# Which side chains suit the helix and strand of a Flavobacteriales pyrophosphokinase?

A glutamate stands out on this target: an acid on a helix, with a histidine, a valine and a tyrosine close by. Beside that helix runs a strand whose backbone is open to hydrogen bonds. What should a binder place against each?

The target is 2-amino-4-hydroxy-6-hydroxymethyldihydropteridine pyrophosphokinase from Flavobacteriales, an enzyme of folate biosynthesis. The binder is a nanobody. No laboratory affinity measurement supports what follows: structures and outcomes alike are computed.

Target sequence: MLYNHVVLLLGTNVGDKKKNIENAHVALYSVGLLIENHTIVLENQPVEFTSENLFFNQIIEAKTSLSPIELLKKIKKIEQDMGRKYAKPLDGEIYTDRLIDIDILYYNRINYVSKDLVIPHPRAFTRKFVLDLLSML

Starting nanobody: QVQLVESGGGLVQAGGSLRLSCTASGRTASTYDMAWFRQAPGKEREFLATVFWKDGSTYYMDSVKGRFTISRDKGKNTVYLQMDSLKPEDTAVYYCTAWRPWFDGKAYWGQGTQVTVSS

In silico complex, binder last:
Amino acid sequence: MLYNHVVLLLGTNVGDKKKNIENAHVALYSVGLLIENHTIVLENQPVEFTSENLFFNQIIEAKTSLSPIELLKKIKKIEQDMGRKYAKPLDGEIYTDRLIDIDILYYNRINYVSKDLVIPHPRAFTRKFVLDLLSML
Amino acid sequence: QVQLVESGGGLVQAGGSLRLSCTASGRTASTYDMAWFRQAPGKEREFLATVFWKDGSTYYMDSVKGRFTISRDKGKNTVYLQMDSLKPEDTAVYYCTAWRPWFDGKAYWGQGTQVTVSS
């Protein structure tokens, strides 16, 4: 059985954030990922917003036999099933509350570009907390 | 730092039952969430069920819900998988795993125990 090495960024800023992280791990196992390693959870201020909702973030390393597009589809299903909210902005601000957000940072050593998916992730690596989490692996 | 040892596998007739055990040893072994997976020949490793450390709640995949029961003895640092109404399709190597998302970065895996269900 061939397995691919994937690196995912988890984020949550609403509800029981600790339980959301735990439920995300179970959901990823349920779609066939084998989690091998993960960082501690960091508590972060949201970068794009002035918000009282702090983010919990974690990076995980896993093995999967899913292709990049199959993995994306499973991830979107997980996010939908766990609930994802968007609030209309007030005064031009965008408020984004997320029960869970799962981003693909790496899939093996490939570069992949499509309208729906860019790997390595196009914006995550410019954020200090992402670099800090990656250094913990 | 945590070691997991599965036991209880073997040969059983379809419709029969087995109880698997997985004992965790090492520092802080009692603070891990525990889960069971299986891997049939030529297939991917499949998640089956988990028991959460803090509240003892459980989660089951639909493929085993109603037939398999996960449980935990904290005093022995042991998780069990009671498997009833076994089918030939349940033939696999069964693995336990332990992880705790809030304390360290590693998931631990046992060596596996073989379950064979004959028709």

Numbering is sequential along each chain. The glutamate is the target's E22, near H25, V26 and Y29; the strand includes L34 to H38. In the starting model, binder F52 and W99 lie against the helix, binder D33 sits near E22 with the same negative charge, and binder G105 pairs backbone to backbone with target H38. Each candidate below is compared with the reference, the best design so far.

## The helix at V26 and the strand at H38

What happens when F52K/A107N changes both regions at once? In the reference, F52 in CDR2 packs against target E22 and V26, while A107 in CDR3 only grazes Y29, I35 and E36. The modelled interaction gets much weaker, and the reference stays. Neither new side chain is placed reliably. Lysine gives up an aromatic surface beside V26, a likely cost, but the pair cannot be separated.

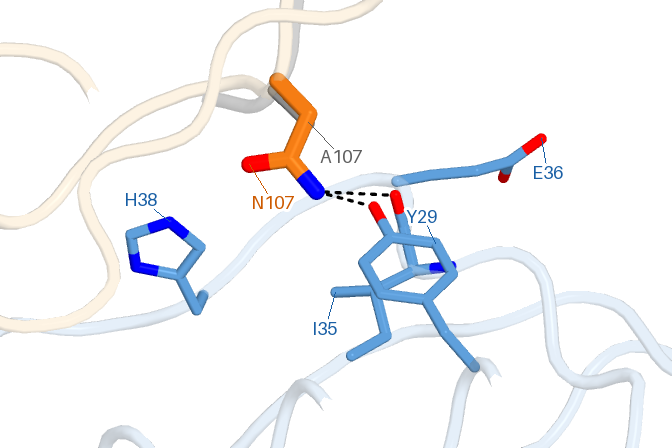
Close-up of A107N, with the old side chain gray, the new one orange, and target residues Y29, I35, E36 and H38 blue. Each close-up shows one of several predicted models, with close polar atoms joined by dashes; the text follows the consensus of the predictions, so the two can differ.

What does S57G/D104S do? S57 in CDR2 lightly meets target K19, and D104 in CDR3 lightly meets H38. Here the modelled interaction gets much stronger, so this candidate becomes the reference. G57 has no steady contact, whereas S104 packs against target T39 and I40. Binder D33 also gains packing on E22, and F47 loses its contact with S30. A small, uncharged serine may suit the strand better than an acid, though the two mutations arrive together.

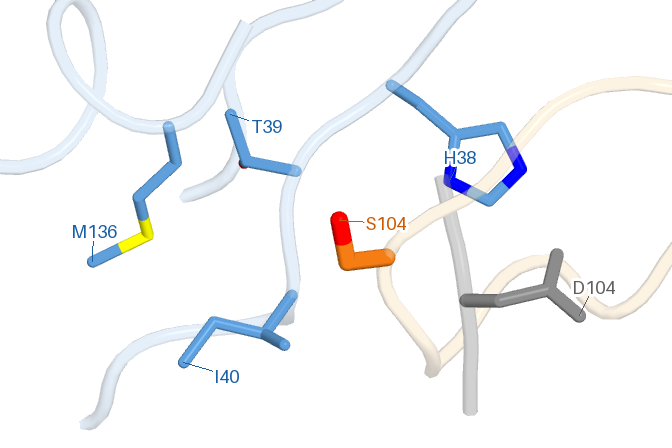
Close-up of D104S beside target residues H38, T39, I40 and M136.

Can the neighbouring loop positions take F103E/G105L? Both meet target H38 through backbone hydrogen bonds, F103 by its own backbone and G105 in a backbone-to-backbone pair. The prediction is a much weaker interaction, and the reference is kept. The model gives no dependable position for either replacement. Leucine adds bulk where glycine has no side chain, which may crowd the strand, but F103E could be equally responsible.

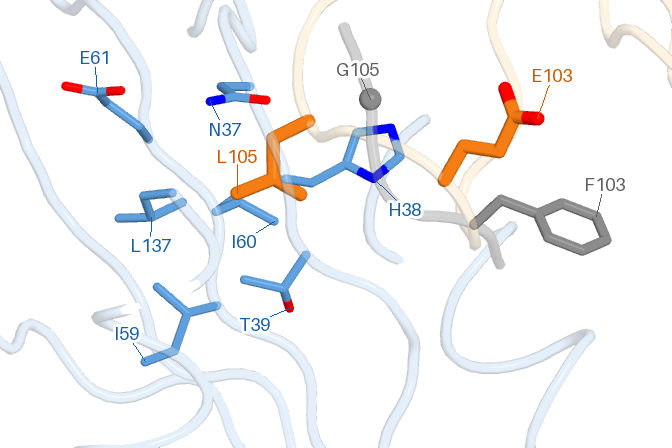
Close-up of G105L and F103E laid onto the earlier design's pose, with target residues N37, H38, T39, I59, I60, E61 and L137.

Would F52R/S104W serve better, with a positive charge at one position and a large aromatic at the other? F52 still covers target E22 and V26, and S104 covers T39 and I40. Again the modelled interaction weakens greatly, and the reference is unchanged. Neither side chain settles into a trustworthy pose. Tryptophan is far larger than serine and may not fit, yet the loss of F52 is an equally open explanation.

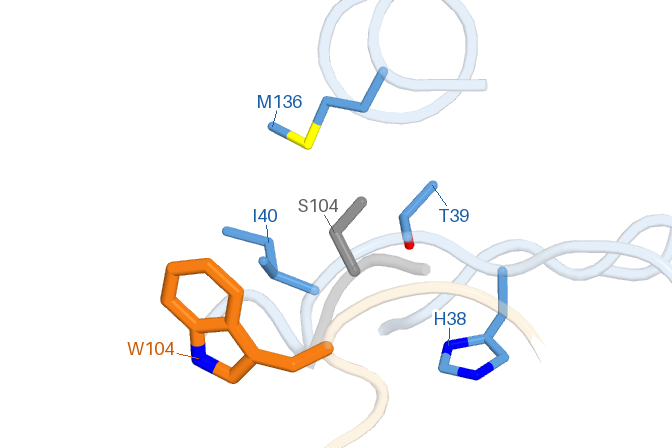
Close-up of S104W laid onto the earlier design's pose, near target residues H38, T39, I40 and M136.

And Y59I/S104Y? Y59 in CDR2 packs on target V26; S104 packs on T39 and I40. The candidate is predicted to bind much more weakly, so it is not carried forward. Strikingly, I59 still reaches V26 and Y104 still reaches T39 and I40. The listed contacts do not explain the drop.

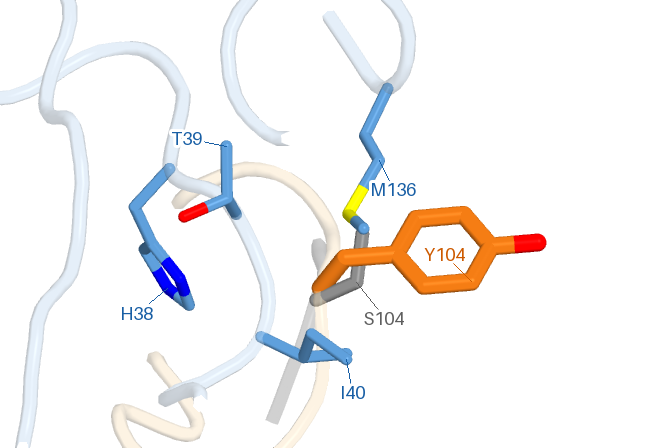
Close-up of S104Y with target residues H38, T39, I40 and M136.

## The pocket of E22 and H25

What if D33N/P101I alters the two binder residues nearest E22? D33 in CDR1 packs on this target acid despite their like charges. P101 in CDR3 packs on E22 and H25, and its backbone hydrogen-bonds to Q58. The modelled interaction becomes much weaker; the reference holds. Neither N33 nor I101 has a pose worth trusting. Isoleucine's different shape may disturb the fit at H25, but the candidate does not show which mutation matters.

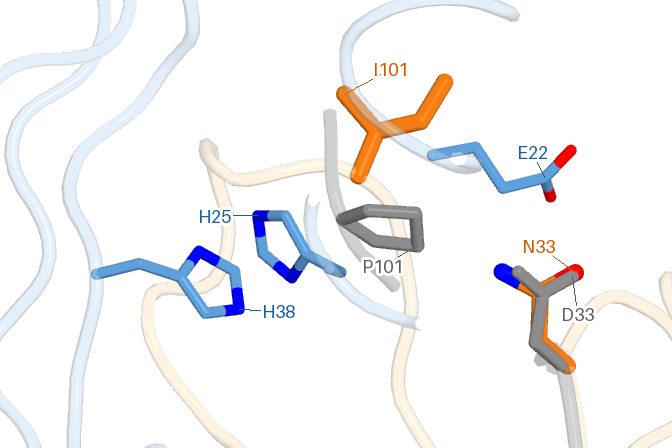
Close-up of P101I and D33N laid onto the earlier design's pose, with target residues E22, H25 and H38.

Is a smaller aromatic enough in W99Y/G105Q? W99 in CDR3 packs on target Y29, and G105 pairs with the backbone of H38. Much of the predicted strength disappears, and the reference remains. Y99 still packs on Y29 and Q105 keeps the backbone pair, while S104 loses its contact with I40. That one lost contact seems too little to account for so large a change.

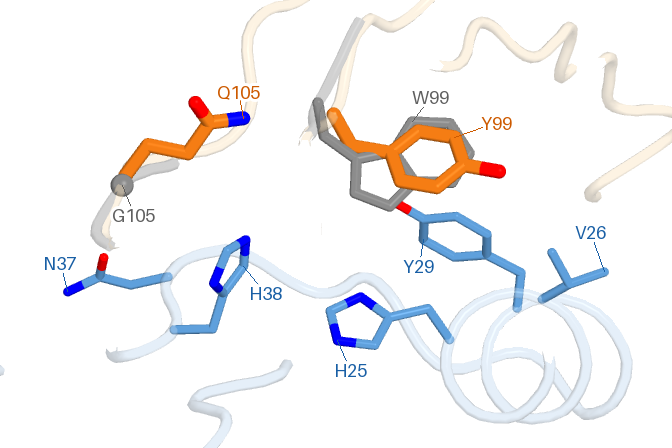
Close-up of W99Y and G105Q with target residues H25, V26, Y29, N37 and H38.

How does P101G/S104D behave? P101 contacts target E22, H25 and Q58 as before, and S104 lies on T39 and I40; the second mutation restores the starting aspartate. The modelled interaction is much weaker, leaving the reference in place. Both new residues lack a reliable pose. Glycine has no side chain to cover E22 and H25, a plausible loss, but the returning acid may also contribute.

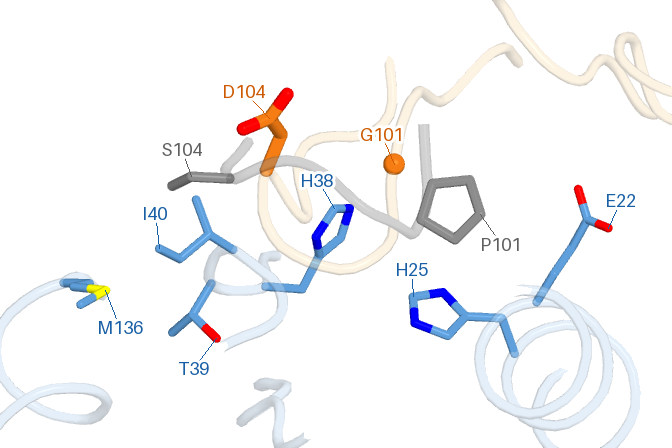
Close-up of P101G and S104D laid onto the earlier design's pose, beside target residues E22, H25, H38, T39, I40 and M136.

## The strand at I35 and E36, and the helix at K18

What does A107T change by itself? A107 makes only slight contact with target Y29, I35 and E36. The modelled interaction gets stronger, and this candidate becomes the reference. The T107 side chain hydrogen-bonds to the backbone of I35, while its backbone pairs with that of E36, which it also packs against. F47 regains S30, though D33 no longer packs on E22. Threonine's added hydroxyl, absent from alanine, is the likely advantage.

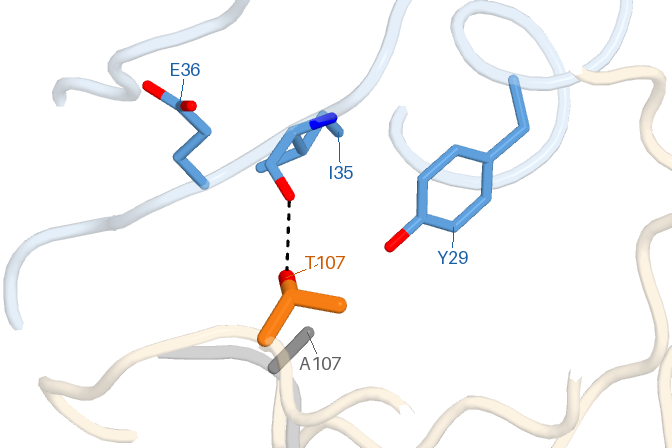
Close-up of A107T with target residues Y29, I35 and E36.

Does W102 in CDR3 need to be large, or will W102N do? The tryptophan packs on target K18 and E22 and hydrogen-bonds to the backbone of K18. With this single mutation the modelled interaction weakens greatly, so the reference stands. N102 makes only a faint contact with I40. Binder T50 also loses V26, and P101 loses E22 and H25. Asparagine's smaller surface probably cannot replace the broad aromatic.

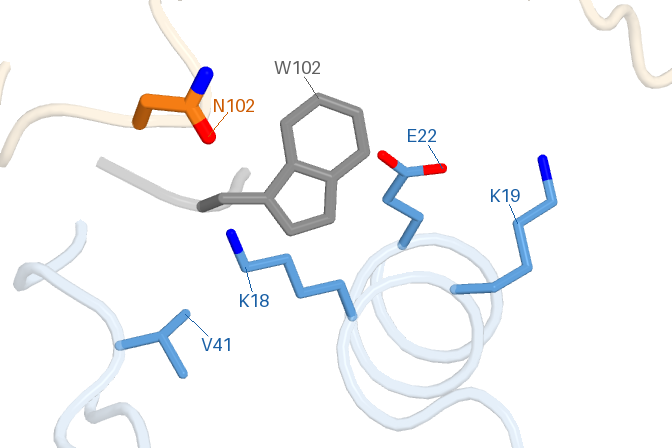
Close-up of W102N with target residues K18, K19, E22 and V41.

Would an aromatic improve on threonine in T107F? T107 hydrogen-bonds to the I35 backbone, pairs with E36 through its own backbone and packs on E36. The modelled interaction gets weaker, a clear but not extreme change, and the reference remains. F107 packs on target Y29 and I35 and keeps the E36 backbone pair. Binder W99 gains hydrogen bonds to H25 and Y29, and W102 gains a backbone pair with V41, but P101 loses H25. Phenylalanine's side chain cannot replace threonine's hydrogen bond, a likely part of the cost.

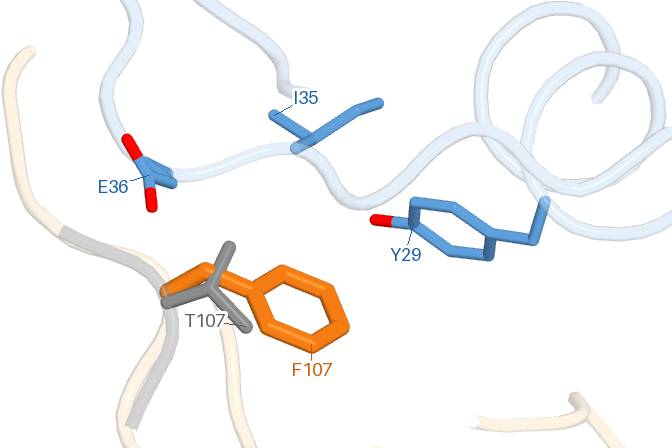
Close-up of T107F with target residues Y29, I35 and E36.

And what of W99G/T107R? W99 packs on target Y29, while T107 holds I35 and E36. The result is a much weaker modelled interaction, and the reference is retained. G99 has no steady contact, and T50 loses V26. R107, however, hydrogen-bonds to Y29, packs on Y29, I35 and E36, and keeps the backbone pair. Losing the aromatic at 99 is the more visible deficit, although the pair does not isolate it.

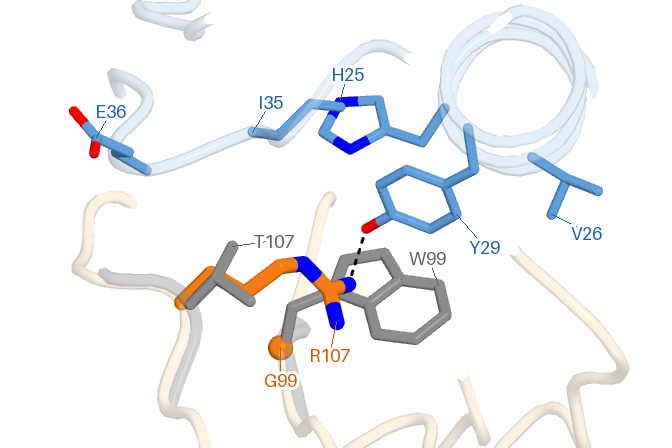
Close-up of T107R and W99G with target residues H25, V26, Y29, I35 and E36.

## E22 and H25 beside the new strand contacts

Does P101G/S104D fare differently now that the reference carries T107? P101 still packs on target E22 and H25 and bonds to Q58 through its backbone, and S104 still packs on T39 and I40. The modelled interaction again becomes much weaker, and nothing is carried forward. Neither residue is placed with confidence. The missing proline surface remains a reasonable suspect, with the added acid still unseparated from it.

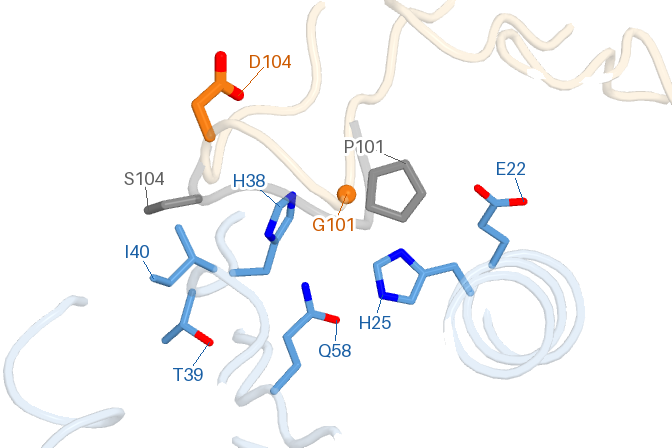
Close-up of P101G and S104D with target residues E22, H25, H38, T39, I40 and Q58.

What happens when D33N returns with a different partner, as D33N/W53S? D33 sits near target E22 with like charge, and W53 in CDR2 has no steady target contact. This time the modelled interaction gets stronger, and the candidate becomes the reference. N33 hydrogen-bonds to E22; S53 still touches nothing steadily. W99 now packs on E22, H25 and V26 as well as Y29. In exchange, F47 loses S30, T50 loses V26 and D55 loses a salt bridge with K19. Removing a negative charge beside E22 probably helps, though W53S may share the credit.

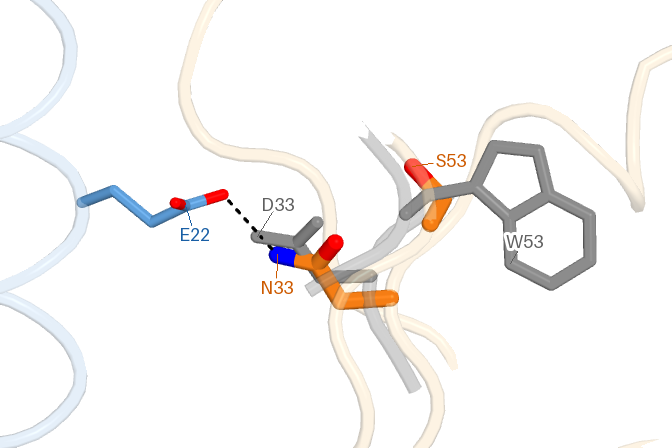
Close-up of D33N and W53S with target residue E22.

Can polar contacts stand in for the indole in W99Q/F103L? W99 packs on target E22, H25, V26 and Y29, and F103's backbone hydrogen-bonds to H38. The modelled interaction falls far below that of the reference, which stays. Q99 hydrogen-bonds to H25 and Y29 and packs on H38, while L103 keeps its backbone bond. But P101 loses E22 and H25, and S104 loses I40. Glutamine's smaller, nonaromatic surface may be the problem, with F103L an unresolved partner.

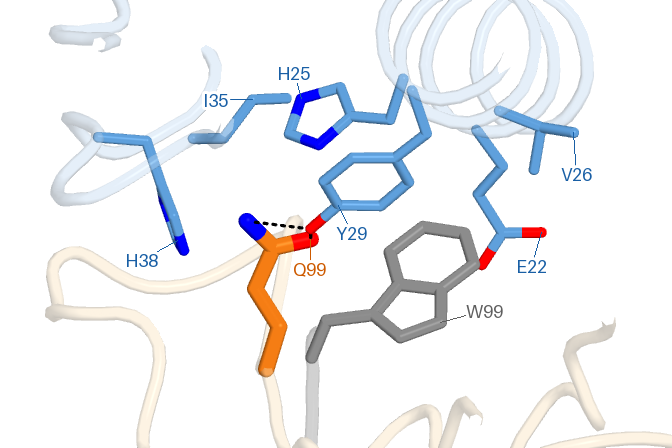
Close-up of W99Q with target residues E22, H25, V26, Y29, I35 and H38.

The best design overall is therefore the D33N/W53S candidate, which also carries S57G, D104S and A107T. Its interaction is predicted to be much stronger than the starting design's.

Final nanobody: QVQLVESGGGLVQAGGSLRLSCTASGRTASTYNMAWFRQAPGKEREFLATVFSKDGGTYYMDSVKGRFTISRDKGKNTVYLQMDSLKPEDTAVYYCTAWRPWFSGKTYWGQGTQVTVSS

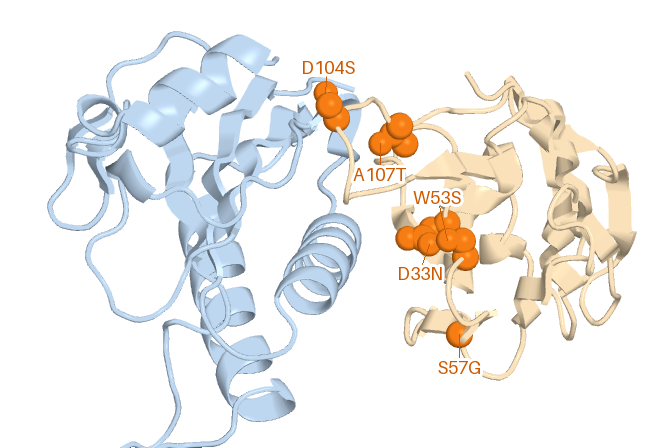
The whole final complex, with the target pale blue, the binder pale orange, and side chains that differ from the start shown as orange spheres.

## What this target wants from a binder

What do the predictions favor at the helix? Broad aromatics at binder 99 and 102. W102 has the clearest support, because W102N is tested alone; Y, G and Q at 99 all fare much worse, but always with a partner mutation. F52 packs on E22 and V26, and both positively charged replacements fail in pairs. Near E22, a neutral asparagine at 33 looks preferable to an acid, though its success comes with W53S and its earlier failure with P101I. Proline at 101 seems worth keeping, since glycine and isoleucine do poorly in combinations.

And at the strand? Threonine at 107 is the best-supported choice: it beats both alanine and phenylalanine in single mutations. Serine at 104 appears to suit T39 and I40, while tryptophan, tyrosine and aspartate there all accompany large losses. Glycine at 105 is the cautious choice, as leucine and glutamine appear only in much weaker pairs. Framework residues F37, E44 and R45 also contact the target, around M1, Y3, L34 and S65, but no mutation tests them.

What should be avoided? The predictions weigh against trimming W102, and more tentatively against bulk or acid at 104 and another acid facing E22. They also warn against judging by contacts alone: Y59I/S104Y keeps its listed packing and still loses much of its predicted strength.